Side-chain replacements in an antibody against ribonuclease Sa3

The starting design is an antibody Fv modelled against a surface loop, and the helix end leading into it, on guanyl-specific ribonuclease Sa3. All structures and outcomes here are computed predictions, with nothing measured at the bench. Numbering runs sequentially along each chain.

Target: MSSTPISSRATISATARSSDGLPTIREDQLPSEAQHTLNLIDAGGPFPFRRDGIVYHNNSGALPHHEDGWYHEYTVVTPGVSGRGPRRVVCGSDAACFWTADHYSTFRRIVR

Starting design: VH: QITLKESGPTLVKPTQTLTLTCTVSGFSLTSSWVHWIRQPPGKALEWLGVIASRGNTAYNAAFMSRLTITKDNSKNQVVLTMNNMDPVDTATYYCARSEIEYYYFDYWGQGTLVTVSS VL: DIQMTQSPSSLSASVGDRVTITCKASQDIGNELAWYQQKPGKAPKLLIYDASKRATGVPDRFSGSGYGTDFTFTISSLQPEDIATYFCQQILVLPLTFGQGTKLEIK

Here is the predicted structure of the unmutated complex.
């Protein structure tokens, strides 16, 4: 991320922050694919990718600290990309969900 | 002793609706996913769709307009309904189990051949 | 949809031979591949998942390898009971898709 992370980040949308220090994004401001992923999470699947719903370990500490197994990751389909791509929703056991467009490098807390 | 068994008609006429029932034993439909897969004679298997433990479904887009999968958890039954059958739909139809979040099939029914002809 | 292409379509070998079948995915699927054995008139039986892991009760002579788009299934020493059609399945993404199969014959 050292050469491009700041330039690839949408800095304009990082104006509000939650109590955990993360910038926020309202659910209705997410790409439609991310909103669809949230609906699938609420329904308990079926998900498009087998790896949807596996544990996100938070080894970088980018999200609030919790025990291992707290977070689960879900693909947000990127138009024009055939694989999982870089976009994800990550949700904790407390139902808090976080948006990443850059494969877990930066997150925004989703406000629903 | 996990088992799945397909039942229903073996002969349908073109344009008719096929209804197949998968009866499961040895596991709960609230904790596993059940898929429908078919195999035309001499051809590759085709995945039709899945019903998840909470009852939501996903379908292969090629069949989506004609296909419905439902279940009754208390009867241990998963039902495939496929409208507007055509001779190209002649195949052996299987139900198969996957664990939640797995997309390979550890237990299969014996299969039932459905022939579509006038 | 991810297309799975197997080769060869058929294969004849002797008891004791090493048999190799390949499967190619139309896009990168990582290790998300399964192999099945299907005998005539029977449901498929799972042999290998995650490209290289043997399912419970599957003999050691069956193995798999590969990552990305190119995968190999091997029977190290062919037995008479191994007459069947073998096929791969990508397990990465819906819709799930299968190779067309390789028919294996003895002698």
């Amino acid at each position: 991320m050292s050469s491009t992370p700041i330039s690839s980040r949408a800095t304009i949308s990082a104006t509000a922050r939650s109590s955990d220090g993360l910038p926020t994004i309202r659910e209705d401001q997410l790409p439609s694919e991310a909103q669809h992923t949230l609906n699938l999470i609420d329904a308990g699947g079926p998900f498009p990718f087998r790896r949807d719903g596996i544990v996100y370990h938070n080894n970088s500490g980018a999200l609030p600290h919790h025990e291992d197994g707290w977070y689960h990751e879900y693909t947000v389909v990127t138009p024009g990309v055939s694989g999982r791509g870089p976009r994800r929703v990550v949700c904790g056991s407390d139902a808090a969900c976080f948006w990443t467009a850059d494969h877990y490098s930066t997150f925004r807390r989703i406000v629903r | 002793q996990i088992t799945l068994k397909e039942s229903g008609p073996t002969l349908v006429k073109p344009t008719q609706t096929l209804t197949l029932t998968c009866t499961v034993s040895g596991f709960s439909l609230t904790s596993s996913w059940v898929h429908w897969i078919r195999q035309p004679p001499g051809k590759a298997l085709e995945w039709l769709g899945v019903i998840a433990s909470r009852g939501n479904t996903a379908y292969n887009a090629a069949f989506m307009s004609r296909l419905t999968i439902t279940k009754d958890n208390s009867k241990n039954q998963v039902v495939l309904t496929m409208n507007n059958m055509d001779p190209v739909d002649t195949a052996t139809y299987y139900c198969a189990r996957s664990e939640i979040e797995y997309y390979y099939f550890d237990y299969w029914g014996q299969g039932t051949l459905v022939t579509v002809s006038s | 949809d991810i297309q799975m292409t197997q080769s060869p379509s058929s294969l004849s070998a002797s008891v004791g031979d090493r048999v190799t079948i390949t499967c190619k995915a139309s896009q990168d699927i990582g290790n998300e591949l399964a192999w099945y054995q299907q005998k005539p008139g029977k449901a498929p039986k799972l042999l290998i998942y995650d490209a290289s892991k043997r399912a419970t009760g599957v003999p050691d002579r069956f193995s798999g390898s590969g990552y990305g788009t190119d995968f190999t299934f091997t029977i190290s020493s062919l037995q008479p009971e191994d007459i069947a059609t073998y096929f791969c399945q990508q397990i990465l993404v819906l819709p799930l898709t299968f190779g067309q199969g390789t028919k294996l014959e003895i002698k």

Heavy-chain Trp33, Val50, Ala52 and Ala58 surround target Pro46, while light-chain residues 92 to 94 lie along target Pro48, Phe49 and Arg50. That arginine rests against heavy-chain Tyr103 and light-chain Ile91, and forms salt bridges with light-chain Glu32 and Asp50. Each variant is compared with its parent, the best design up to that point.

Problem. What does heavy-chain Tyr103His do in CDR-H3?

Solution. The modelled interface holds level, and the parent stays. Tyrosine's hydrogen bond to the target Phe47 backbone goes, but histidine lies against target Phe49 and Arg50, and the backbone of heavy-chain Tyr102 gains a hydrogen bond to that arginine. These changes may offset one another.

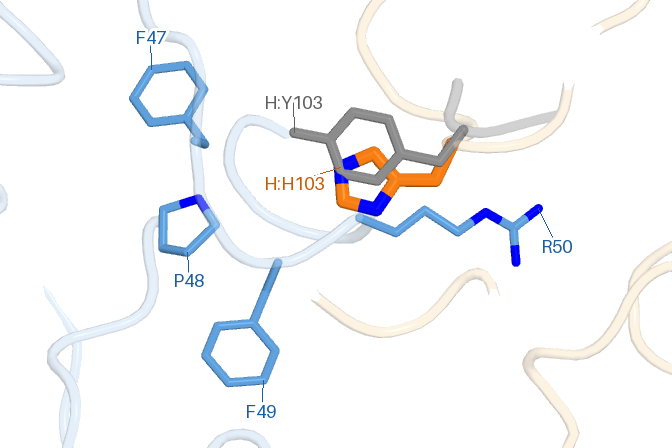
Heavy-chain Tyr103His, with the old side chain gray, the new one orange, and target Phe47 to Arg50 blue. Each close-up shows one of several predicted models, with close polar atoms joined by dashes; only those that persist from model to model count as bonds in the text.

Problem. What if heavy-chain Asn56Leu, in CDR-H2, comes with heavy-chain Tyr103Leu?

Solution. The variant greatly underperforms in silico and is dropped. In the parent, the asparagine touches target Ala43 and the tyrosine meets target Phe47 and Arg50. The variant cannot be placed reliably, so there are no new contacts to explain the loss or apportion it.

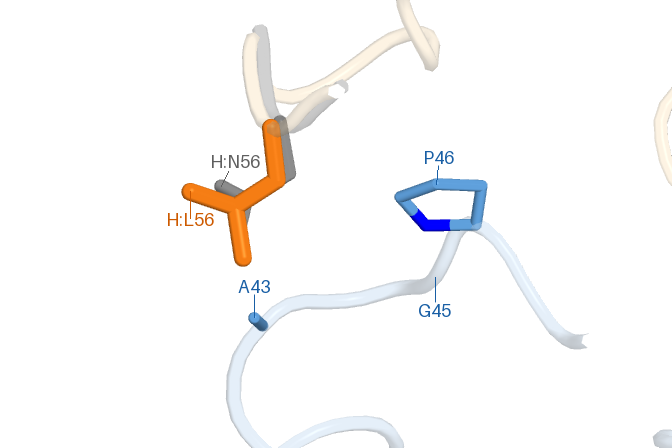
Heavy-chain Asn56Leu with target Ala43, Gly45 and Pro46.

Problem. How does light-chain Leu92Tyr fare in CDR-L3?

Solution. The modelled interface improves greatly, and this becomes the parent. Tyrosine keeps leucine's contact with target Phe49 and its main-chain hydrogen bond to target Arg50, and also reaches target Gly83. Heavy-chain Arg54 meanwhile leaves target Gly44. The broad aromatic ring probably covers this surface better than leucine can.

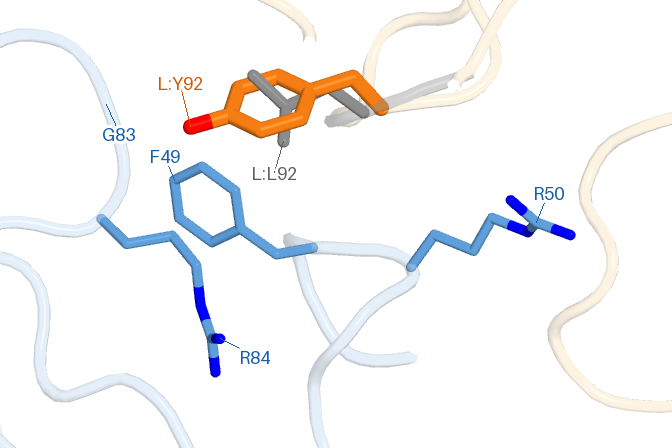
Light-chain Leu92Tyr with target Phe49, Arg50, Gly83 and Arg84.

Problem. What follows from heavy-chain Asn56Glu together with light-chain Ile91Phe, in CDR-L3?

Solution. The modelled interface deteriorates sharply, so the parent stays. There, the asparagine hydrogen-bonds to the target Gly45 backbone and the isoleucine supports target Arg50. No dependable arrangement emerges for the variant, and the new charge, the larger ring or both could be responsible.

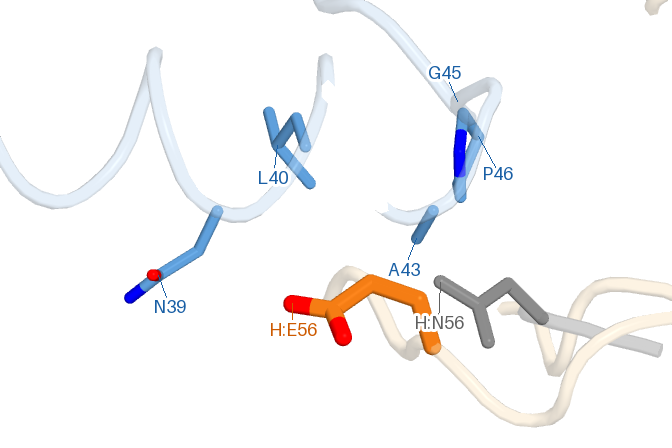
Heavy-chain Asn56Glu with target residues including Ala43, Gly45 and Pro46.

Problem. Does heavy-chain Thr57Trp, at the edge of the interface in CDR-H2, make a difference?

Solution. It underperforms in silico and is set aside. Threonine and tryptophan both merely graze target Pro46, so the contacts do not explain the decline.

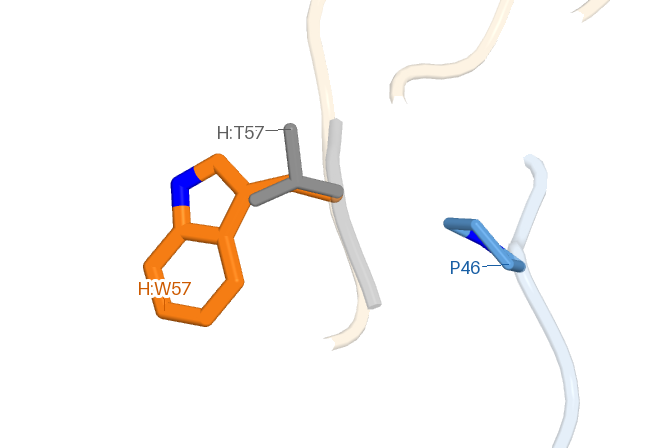
Heavy-chain Thr57Trp with target Pro46.

Problem. What happens with heavy-chain Ala52Thr, in CDR-H2, plus light-chain Ile91Arg?

Solution. The pair underperforms by a wide margin in silico and is not kept. Threonine touches target Pro46 as alanine does. The new arginine still contacts target Arg50, but puts positive charge beside positive charge. Heavy-chain Tyr103 loses its contact with target Arg50, and hydrogen bonds from heavy-chain Asn56 and light-chain Asn31 disappear, although heavy-chain Arg54 gains contacts with target Asp42 and Ala43. Repulsion is a plausible cause, but neither replacement is tested alone.

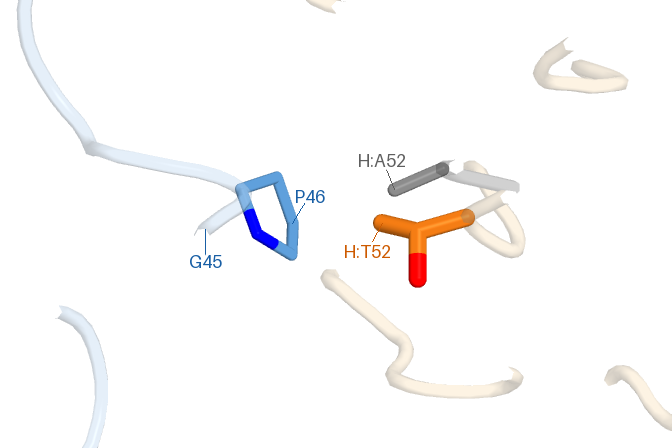
Heavy-chain Ala52Thr with target Gly45 and Pro46.

Problem. What is the effect of heavy-chain Tyr102Glu in CDR-H3?

Solution. This variant outperforms the parent in silico and takes its place. Tyrosine engages target Arg50 through a backbone hydrogen bond, whereas glutamate forms a salt bridge with it. The arginine's charged group can meet partners on several sides, which may be why another carboxylate helps.

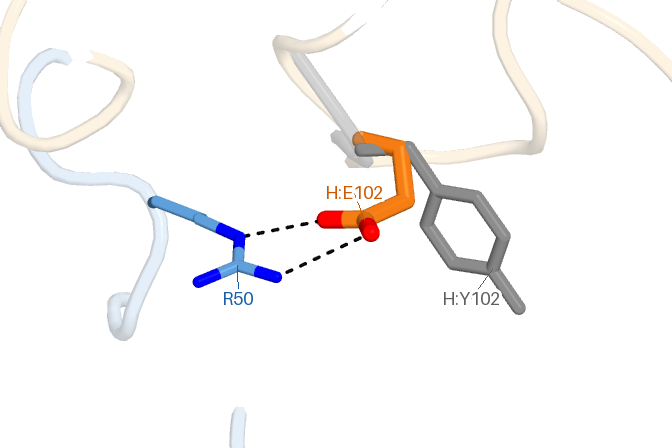
Heavy-chain Tyr102Glu with target Arg50.

Problem. How does heavy-chain Thr57Asn compare with the parent?

Solution. The two perform about equally in silico, so threonine stays. Either small polar residue only brushes target Pro46.

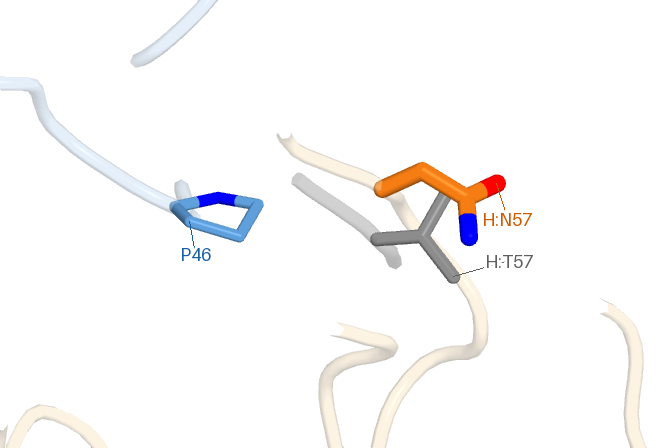
Heavy-chain Thr57Asn with target Pro46.

Problem. What comes of light-chain Val93Thr in CDR-L3?

Solution. The modelled interface is essentially unchanged, and valine is retained. Threonine, similar in shape, keeps the contact with target Phe49 and adds a hydrogen bond to the target Pro48 backbone. That bond may only repay the cost of taking a hydroxyl out of water.

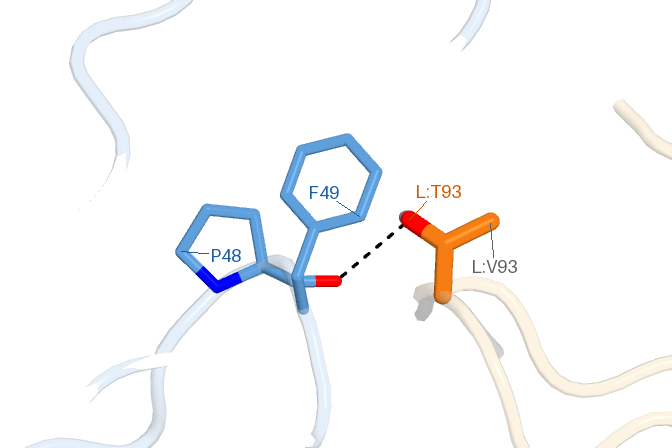
Light-chain Val93Thr with target Pro48 and Phe49.

Problem. What if heavy-chain Asn56Gly removes a side chain altogether?

Solution. The variant draws level in silico and is not adopted. In this parent, asparagine rests on target Ala43 and hydrogen-bonds to the backbone of target Ala43 and Gly45. Glycine hardly reaches the target, but heavy-chain Arg54 gains a hydrogen bond to the target Asp42 backbone, perhaps compensating.

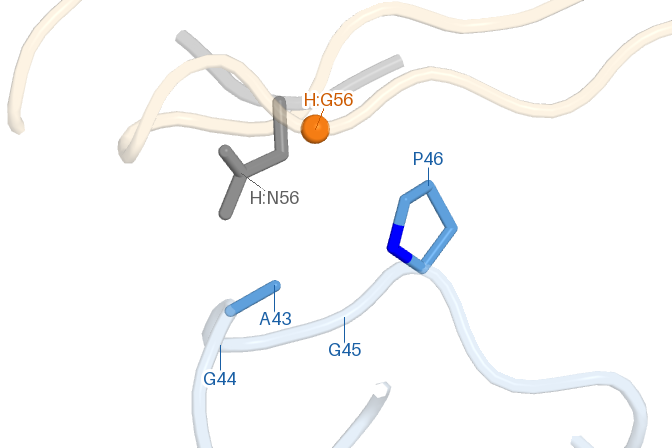
Heavy-chain Asn56Gly with target Ala43 to Pro46.

Problem. How does the design respond to light-chain Glu32Tyr in CDR-L1?

Solution. The modelled interface deteriorates severely, and glutamate stays. Tyrosine lies against target Arg50 and Arg51 and hydrogen-bonds to the latter, but cannot make glutamate's salt bridges to them. Light-chain Ile91 also loses touch with target Arg50, and light-chain Tyr92 with target Gly83. Packing seems a poor substitute for negative charge here.

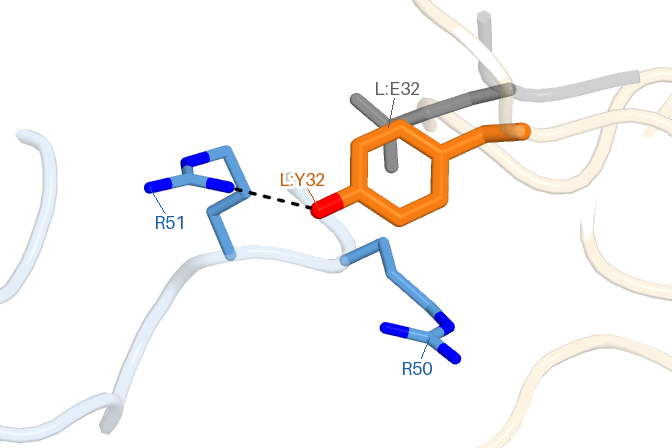
Light-chain Glu32Tyr with target Arg50 and Arg51.

Problem. What about light-chain Glu32Asp combined with heavy-chain Tyr103Leu?

Solution. The combination underperforms in silico and is dropped. The shorter aspartate keeps the salt bridges but no longer lies against target Arg51. Leucine still touches target Arg50 but lacks the hydrogen bond to target Phe47. Histidine gives up that same bond without penalty, so the missing ring or the shorter acid may matter more, though this variant cannot separate them.

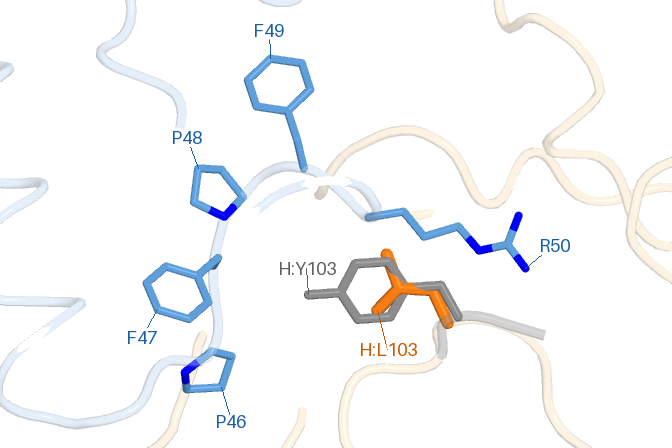
Heavy-chain Tyr103Leu with target Pro46 to Arg50.

Problem. What do light-chain Gln27Thr, in CDR-L1, and light-chain Ile91Trp do together?

Solution. They underperform heavily in silico, and neither is kept. Glutamine and threonine both just skim the target near Ser82. Tryptophan contacts target Arg50 as isoleucine does, but light-chain Glu32 and Asp50 lose their salt bridges to it. The bulky ring may disturb the arginine's seating, although a contribution from threonine is not excluded.

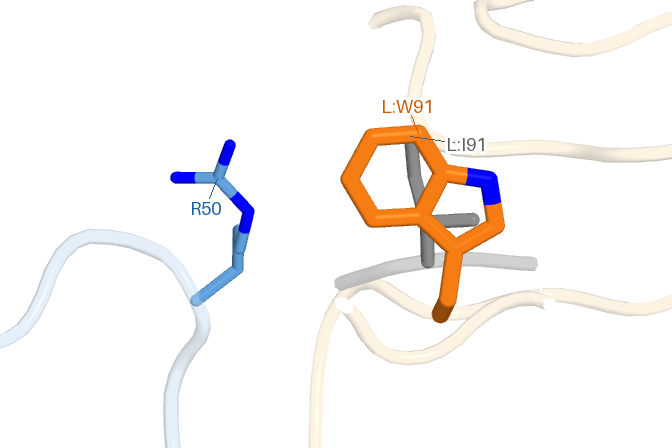
Light-chain Ile91Trp with target Arg50.

Problem. What if heavy-chain Asn56Gly is paired with heavy-chain Glu101Asn, in CDR-H3?

Solution. The modelled interface improves, and both replacements enter the parent. Glycine again gives up asparagine's hydrogen bonds as heavy-chain Arg54 bonds to target Asp42, and light-chain Tyr92 slips away from target Gly83. At heavy-chain position 101, glutamate grazes target Arg50 and Asp52, while asparagine grazes target Phe47 and Arg50. Since glycine alone is neutral, the gain appears to need Glu101Asn, by itself or in combination. Removing a negative charge near target Asp52 may help, but such faint contacts do not settle it.

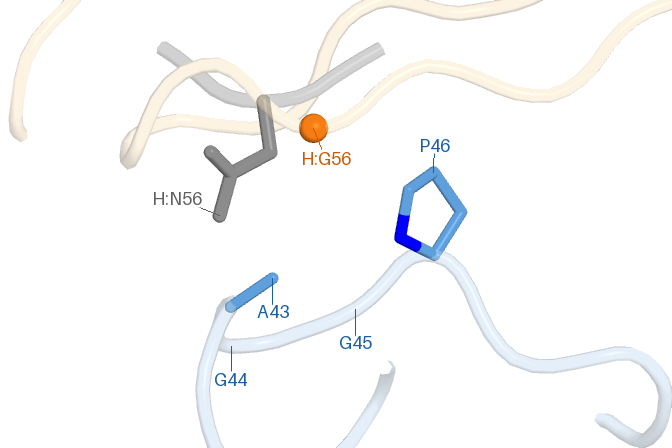
Heavy-chain Asn56Gly with target Ala43, Gly44, Gly45 and Pro46.

Problem. Where do heavy-chain Gly56Asn and heavy-chain Glu102Asp leave the design?

Solution. It performs much as before in silico, so the parent stays. The restored asparagine reaches further than glycine, contacting target Ala43 and Pro46 and hydrogen-bonding to the target Gly45 backbone. Aspartate preserves the salt bridge to target Arg50. The added contacts bring no evident net gain.

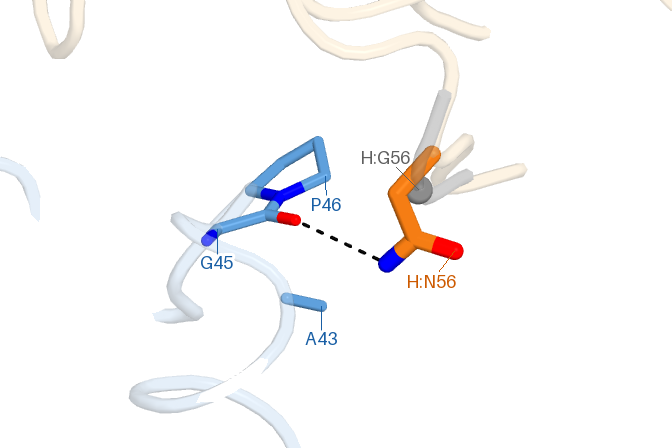
Heavy-chain Gly56Asn with target Ala43, Gly45 and Pro46.

Problem. What does heavy-chain Glu102Asp do alone?

Solution. The modelled interface holds steady, and glutamate is retained. Either acid forms the salt bridge with target Arg50, suggesting that charge matters more than length at this position.

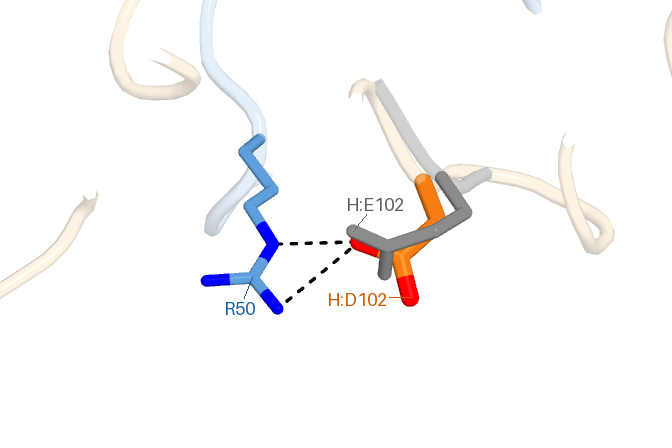
Heavy-chain Glu102Asp with target Arg50.

The best design overall carries light-chain Leu92Tyr and heavy-chain Asn56Gly, Glu101Asn and Tyr102Glu. It far outperforms the starting design in silico, and its interface is predicted with confidence.

Final design: VH: QITLKESGPTLVKPTQTLTLTCTVSGFSLTSSWVHWIRQPPGKALEWLGVIASRGGTAYNAAFMSRLTITKDNSKNQVVLTMNNMDPVDTATYYCARSEINEYYFDYWGQGTLVTVSS VL: DIQMTQSPSSLSASVGDRVTITCKASQDIGNELAWYQQKPGKAPKLLIYDASKRATGVPDRFSGSGYGTDFTFTISSLQPEDIATYFCQQIYVLPLTFGQGTKLEIK

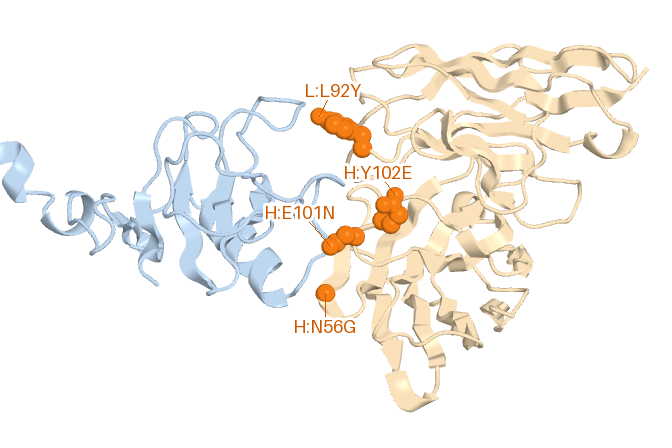
The whole final complex, with the target pale blue, the antibody pale orange, and side chains that differ from the start as orange spheres.

What, then, does this target want? The predictions favor acidic side chains around target Arg50: light-chain Glu32 and Asp50, and either glutamate or aspartate at heavy-chain 102. They also favor tyrosine at light-chain 92 against target Phe49, a ring such as tyrosine or histidine at heavy-chain 103, and probably neutral asparagine at heavy-chain 101. Light-chain 93 accepts valine or threonine, and heavy-chain 56 accepts asparagine or glycine. The best design also retains the main-chain hydrogen bonds of CDR-L3 and the hydrophobic cradle of heavy-chain Trp33, Val50, Ala52 and Ala58 around target Pro46, though that cradle is scarcely varied.

The predictions disfavor trading light-chain Glu32 for tyrosine and placing tryptophan at heavy-chain 57. They also argue against aromatic or positive residues at light-chain 91 and leucine at heavy-chain 103, although these are seen only alongside other replacements. Above all, they favor leaving target Arg50 resting on a modest hydrophobic side chain, with negative charges in reach.